Binder substitutions against a Fic/DOC family protein

The binder covers a largely helical surface on a Fic/DOC family protein from Pasteurellaceae, where leucine, isoleucine and phenylalanine side chains lie among polar and charged ones. It is a 94-residue minibinder that meets this surface mainly with its third and fourth helices and the loop between them. All the structures and effects described here come from a structural model, so they are plausible predictions that remain unverified.

Target sequence: MFNEIYSWAGEIRSIDISKGDTMFATSSRIIPELEKLFNELKNEQFLKNTLPEKIPARLAYYLGKINAIHPFREGNGRTQRLFINQLAQTLGFYLNLEKVSADEMIQASILSHKCDYSALENIIKKGLTPIPK

Starting binder: GLEELKEEVKELIEEIMPYVKGSPSVSRAFKNFIKAIDDDDDDDDEYTEEDLKAMLKLLKIGKNMMEDVRDPADIVLAARGVSVYLSSFVRIRQ

Predicted starting complex, target first:
Amino acid sequence: MFNEIYSWAGEIRSIDISKGDTMFATSSRIIPELEKLFNELKNEQFLKNTLPEKIPARLAYYLGKINAIHPFREGNGRTQRLFINQLAQTLGFYLNLEKVSADEMIQASILSHKCDYSALENIIKKGLTPIPK
Amino acid sequence: GLEELKEEVKELIEEIMPYVKGSPSVSRAFKNFIKAIDDDDDDDDEYTEEDLKAMLKLLKIGKNMMEDVRDPADIVLAARGVSVYLSSFVRIRQ
């Protein structure tokens, strides 16, 4: 389970870990990607003006980007799930990913690295429910 | 030195804490990170100078993002994102 997560996450990160702790090489890629990610999110007004039918696709995009830059010793992507769940909640949705296996999430994230977000979008669509008013 | 970098990291986290007071979960994540930095002086000195420099860059970017956002919920979300990325440096060692 953990090997599958490391194999997708880190063509770079797994190599960095196996070559010792080369945080500079990791930070040279992670930090620009964080800055880019948040600038994109800010420019989209944190998805507040996103059409409801587009919300799953946009959440899939951001989840895929976060999954690409975070190698996980925990194996289930708990911290990335916290971020994407919190983003969904600000939009009025619960996002339940508890039934998504680590293998299913890893496979969906691998596709997103090839700019195919359809698997992540399907996972999100199945897990979204409106928060009651 | 190493100790100076640790203090810079903790100081920058303390500058972020006012932005996240409304979220116990996010506040706790940053407080736990401060504690991990404070506890690093025993037999398991796990943070290198390069680690701490990377953490400083990450925190500076995050703080700038929080300053640029007006909605409190969005500020907390940005802080959550920073804590996720920050944990990747710490969790690898713990």

Each mutant carries one substitution in the binder and is compared with the incumbent, the best design so far, which at first is the starting binder.

1. Does Arg93→Pro give the target a stronger partner than the incumbent? No, the prediction is an equivalent one, and the incumbent stays. Position 93 lies in the binder's tail, where neither arginine nor proline keeps a lasting contact with the target. Elsewhere, the backbone of binder Val76 gains a hydrogen bond to target Gln86, and binder Tyr85 reaches target Leu37, without evident benefit.

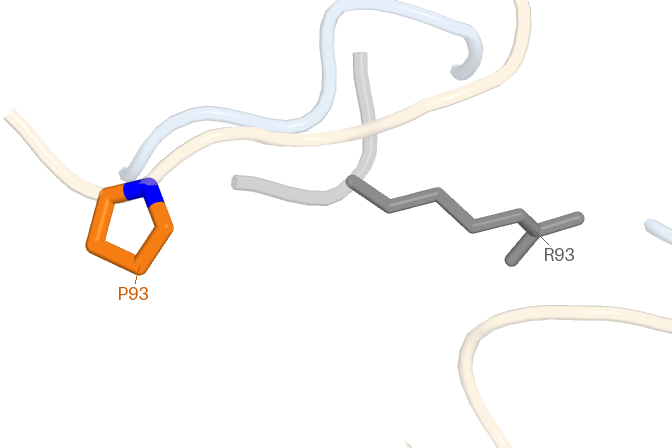
Arg93→Pro, with the old binder laid onto the new pose and no target residue near enough to draw; close-ups show the old side chain in gray, the new one in orange and target residues in blue. Only one of the repeated predictions is pictured each time, with dashes for its possible hydrogen bonds; some don't hold up in repeat predictions, and the text doesn't count them.

2. What does Ile61→Ala do to binding? It leaves predicted binding about the same and is not kept. On the binder's third helix, alanine rests against target Glu35 just as isoleucine does. The binder shifts, and its Val84 and Ser87 gain packing and a hydrogen bond, respectively, with target His70. A large hydrophobic side chain seems unnecessary beside the charged glutamate.

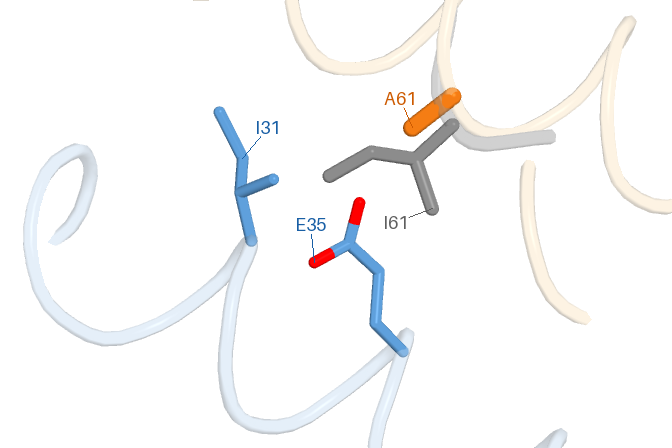
Ile61→Ala, with target Ile31 and Glu35.

3. Is Arg80→Asn likely to strengthen binding? No, it probably weakens it, so arginine stays. From the fourth helix, binder Arg80 lies against target Leu82, Phe83 and Gln86 and hydrogen-bonds to that glutamine. Asparagine keeps the bond and the contacts with Leu82 and Phe83, but no longer packs against Gln86. Its polar amide may suit these hydrophobic neighbours poorly, and new contacts from binder Ser25 to target Leu82 and binder Tyr85 to target Leu37 do not compensate.

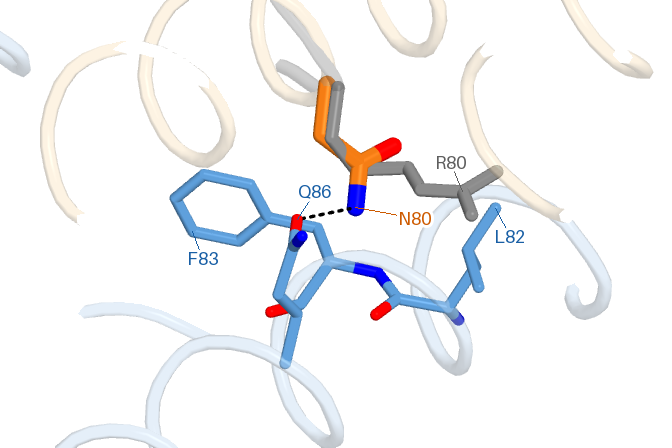
Arg80→Asn, with target Leu82, Phe83 and Gln86.

4. Would Val82→Phe tighten or loosen the grip on the target? Loosen it, the model predicts, and the mutant is dropped. Binder Val82, on the fourth helix, only grazes target Phe38, whereas phenylalanine presses against both Leu34 and Phe38. The binder moves, bringing its Met65 to target Asn39 and its Tyr85 to target Ile66 and His70. The added contacts do not explain the loss, though the ring may fit only by pushing the binder into a poorer position.

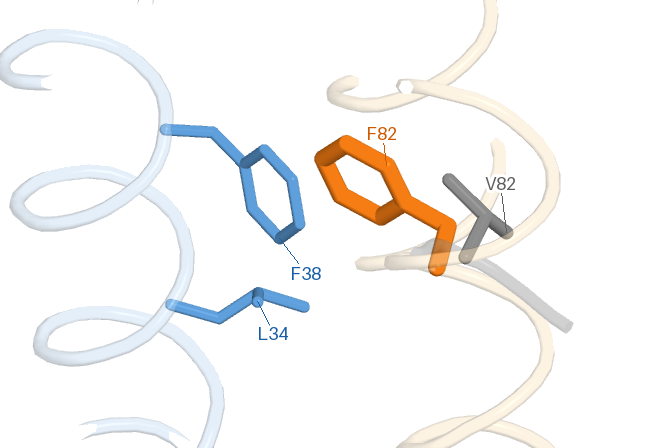
Val82→Phe, with target Leu34 and Phe38.

5. Does Val84→Ile make the binder a stronger partner? No, a weaker one by prediction, so valine remains. Binder Val84, also on the fourth helix, touches target Thr79 and makes a backbone hydrogen bond to target His70. Isoleucine keeps Thr79 and adds target Ile66 and Phe83, but the binder shifts and the hydrogen bond disappears. Even one extra carbon may be awkward to accommodate here.

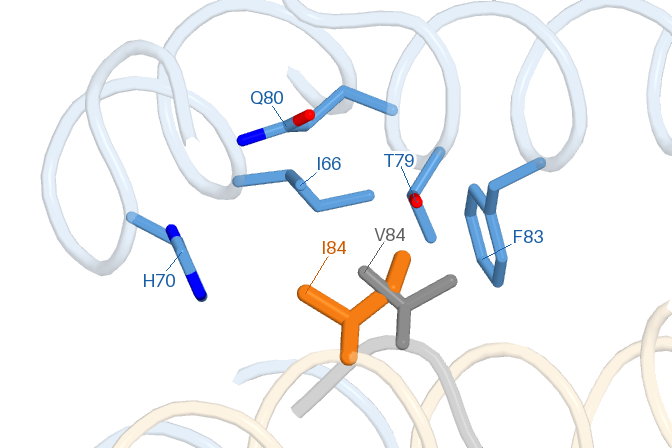
Val84→Ile, with target Ile66, His70, Thr79, Gln80 and Phe83.

6. How does Ile61→Thr affect binding? Computed binding is essentially unchanged, and the incumbent stands. Threonine keeps isoleucine's contact with target Glu35 and adds Ile31, while binder Ser87 gains a hydrogen bond to target His70. Together with the alanine mutant, this suggests that position 61 tolerates both a smaller side chain and a more polar one.

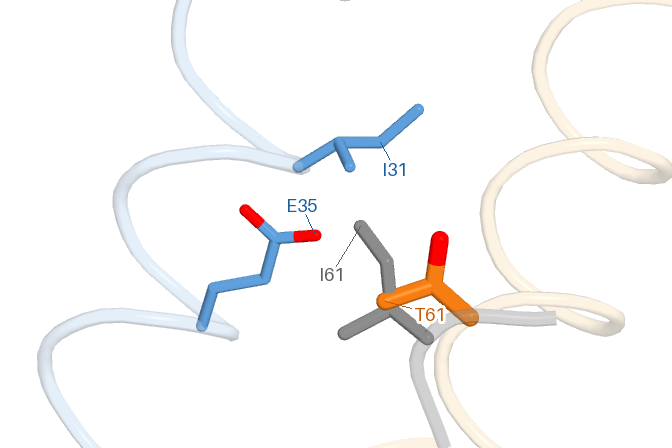
Ile61→Thr, with target Ile31 and Glu35.

7. Is Val84→Leu likely to improve binding? No, it is expected to weaken it and is set aside. Leucine lies against target His70, Thr79 and Gln80, but lacks the backbone hydrogen bond to His70 seen with valine. Both larger side chains tried here fare worse, which suggests a space best suited to something compact.

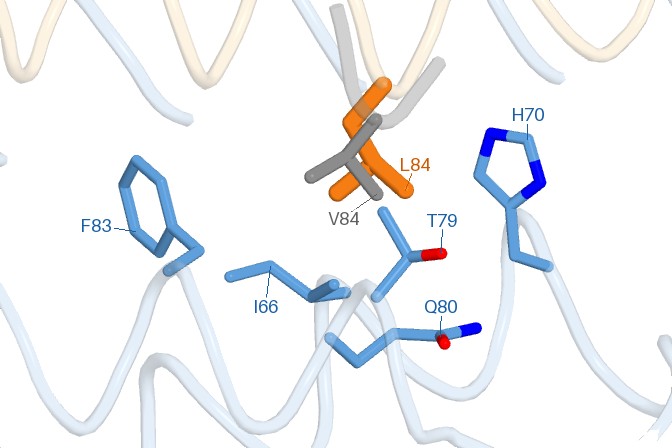
Val84→Leu, with target Ile66, His70, Thr79, Gln80 and Phe83.

8. Would Arg91→Leu tighten or loosen the binder's hold? Loosen it, according to the model, so it is not adopted. Binder Arg91 sits in the tail without a persistent target contact, and leucine merely brushes target Ile17 as the binder changes position. These contacts offer no clear reason for the decline.

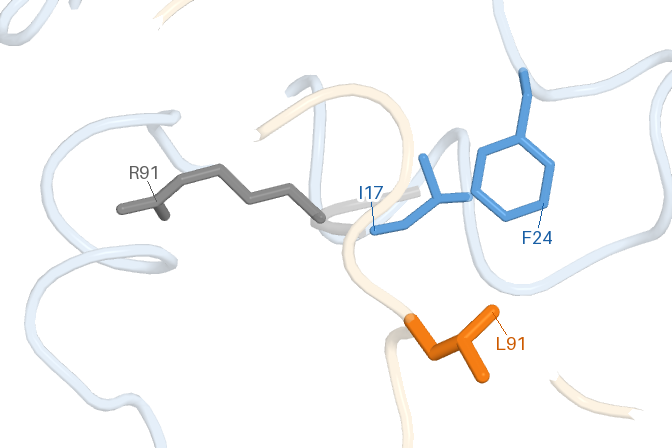
Arg91→Leu, with the old binder laid onto the new pose and target Ile17 and Phe24 drawn.

9. Does Leu77→Tyr offer the target a stronger partner? No, the prediction is a far weaker one, and leucine stays. On the fourth helix, binder Leu77 nestles among target Phe46, Phe83, Gln86 and Leu87. With tyrosine, the model cannot place the binder reliably, so the new contacts are uncertain. A rigid ring tipped with a hydroxyl is probably too large and too polar for this mostly hydrophobic pocket.

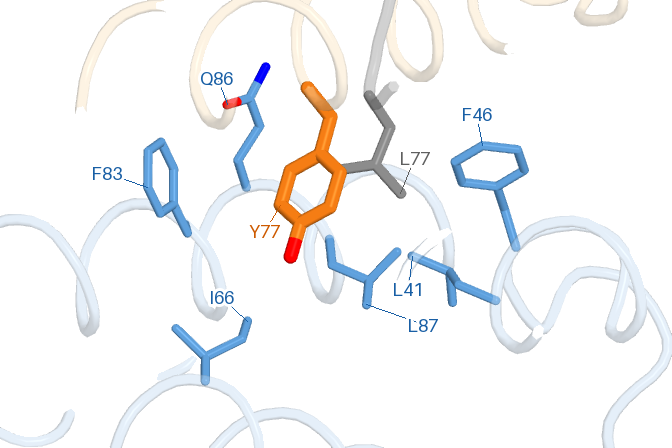
Leu77→Tyr, with target Leu41, Phe46, Ile66, Phe83, Gln86 and Leu87.

10. What effect does Asp71→Ser have on binding? It greatly impairs predicted binding and is discarded. Binder Asp71, in the loop between the third and fourth helices, forms a salt bridge with target Lys48. Serine is small and polar but has no negative charge to pair with the lysine. The mutant yields no trustworthy arrangement of the complex, so the lost bridge is only a likely cause.

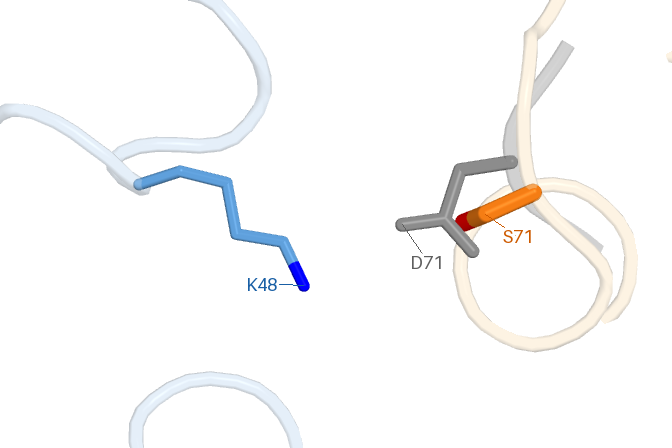
Asp71→Ser, with target Lys48.

11. Is Tyr85→Leu likely to strengthen the interaction? No, it probably weakens it, and tyrosine is retained. Binder Tyr85, on the fourth helix, lies against target Ile30, Leu34 and Ile69. Leucine reaches all of these and His70 too, while binder Val84 also packs against His70 and the backbone of binder Val76 bonds to target Gln86. The contacts alone do not account for the result, but a broad aromatic ring may fill this patch better.

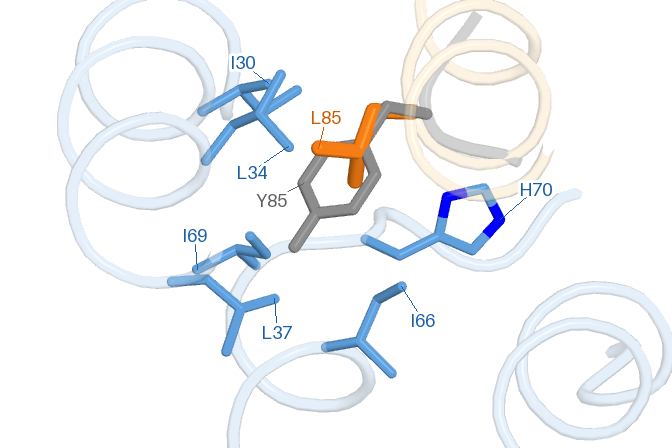
Tyr85→Leu, with target Ile30, Leu34, Leu37, Ile66, Ile69 and His70.

12. Would Asp71→Trp tighten or loosen the grip? Loosen it greatly, by prediction, so aspartate stays. Tryptophan cannot replace the salt bridge to target Lys48, and again the binder's placement is too uncertain to interpret. Since a small polar residue and a large aromatic one both fare so badly, the missing negative charge is a more plausible explanation than size.

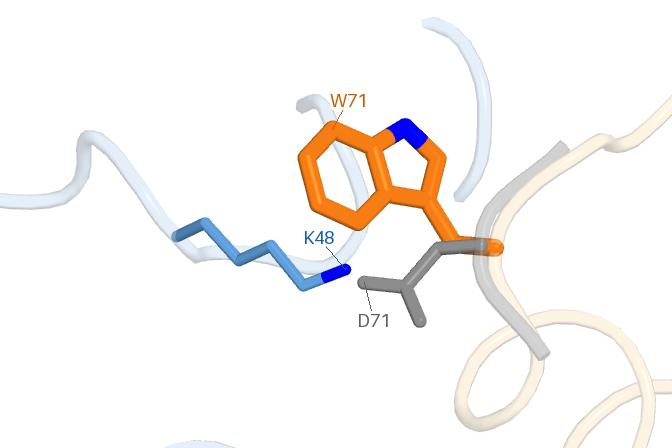
Asp71→Trp, with the mutant laid onto the earlier design's pose and target Lys48 drawn.

13. Does Arg80→Thr give the target a stronger partner than the incumbent? Yes, a stronger one is predicted, and this mutant becomes the incumbent. Like arginine, threonine packs against target Leu82, Phe83 and Gln86 and hydrogen-bonds to Gln86. The binder resettles, and its Tyr85 meets target Leu37, though that contact also appears in the weaker asparagine mutant. Shortening alone cannot be the reason either, as asparagine is short too. Threonine's methyl and hydroxyl groups may better match this mix of hydrophobic and polar neighbours.

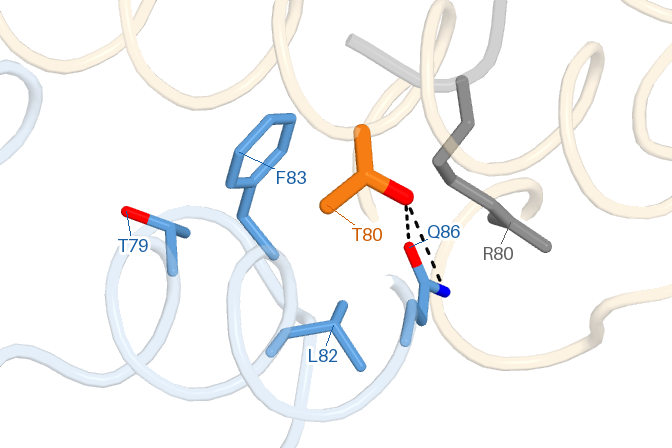
Arg80→Thr, with target Thr79, Leu82, Phe83 and Gln86.

14. What does Arg93→Gln do to binding, with Thr80 now in place? It leaves modelled binding much as it is and is not carried forward. The binder shifts, but neither arginine nor glutamine holds on to the target from this tail position. As with proline, the side chain here seems to matter little.

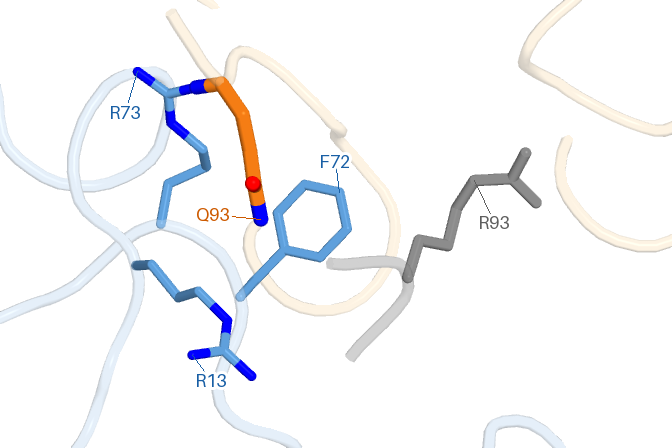
Arg93→Gln, with the old binder laid onto the new pose and target Arg13, Phe72 and Arg73 drawn.

15. Is Ala73→Ile likely to strengthen binding? No, it probably weakens it, and the Thr80 design remains the incumbent. Binder Ala73, near the start of the fourth helix, makes only glancing contact with target Thr90. Isoleucine packs against that threonine, and the binder moves. The added bulk at this edge may disturb the overall fit more than the firmer contact helps.

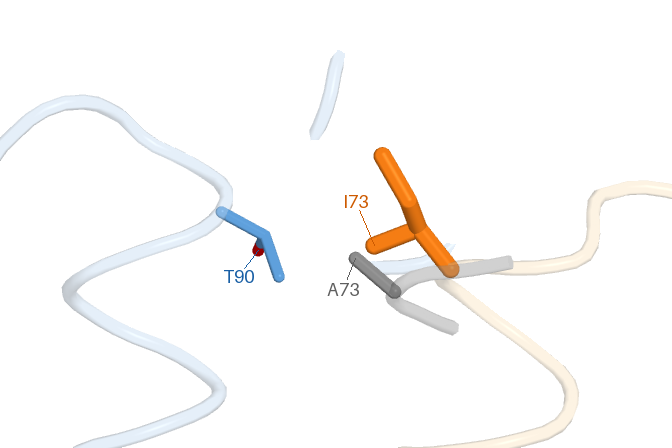
Ala73→Ile, with target Thr90.

16. Would Gly81→Leu tighten or loosen the grip on the target? Tighten it, the model predicts, and the mutant takes over as incumbent. Binder Gly81, in the middle of the fourth helix, has no side chain and scarcely reaches target Phe83. Leucine extends to target Leu34, Phe38 and Phe83, probably filling a vacant hydrophobic space, and it also generally favors a helix more than glycine does. As the binder adjusts, its Val69 gains contact with target Phe38 and its Tyr85 leaves target Leu37.

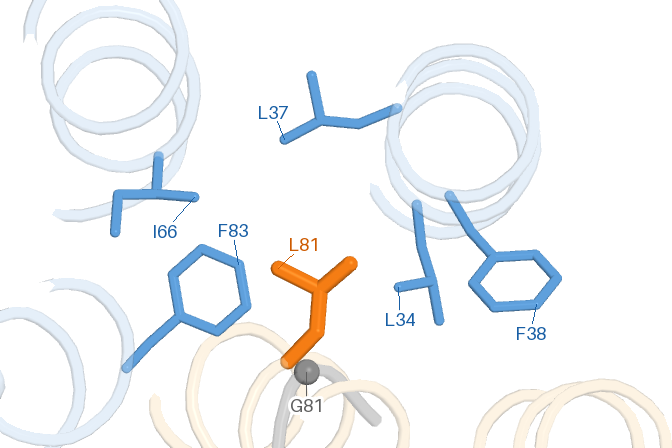
Gly81→Leu, with target Leu34, Leu37, Phe38, Ile66 and Phe83.

The best design overall combines Arg80→Thr and Gly81→Leu. It is predicted to bind far better than the starting binder, and its interface is modelled with confidence.

Final binder: GLEELKEEVKELIEEIMPYVKGSPSVSRAFKNFIKAIDDDDDDDDEYTEEDLKAMLKLLKIGKNMMEDVRDPADIVLAATLVSVYLSSFVRIRQ

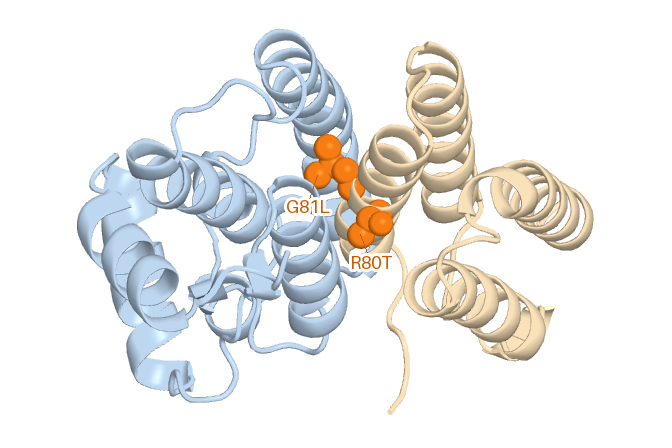
The whole final complex, with the target in pale blue, the binder in pale orange and the side chains that differ from the start as orange spheres.

What does this target want from a binder? The predictions favor a fourth helix that fits its hydrophobic surface closely. That means leucine at binder position 77 among target Phe46, Phe83 and Leu87, leucine at 81 against target Leu34, Phe38 and Phe83, and tyrosine at 85 over target Ile30, Leu34 and Ile69. At binder position 80 they favor threonine, which both packs and hydrogen-bonds to target Gln86, and at 84 a compact valine beside target Thr79.

At the rim, the predictions favor a negative charge at binder position 71, facing target Lys48. Binder Asp74 pairs with the same lysine and binder Asp68 with target Lys42, although neither is tested by substitution. Binder positions 61 and 93 appear tolerant. The changes to avoid are the larger side chains tried at binder positions 73, 77, 82 and 84, asparagine at 80, leucine at 85 or 91, and loss of the aspartate at 71. Extra contacts alone are a poor guide, since added bulk is favored only at position 81, where the target appears to have room for it.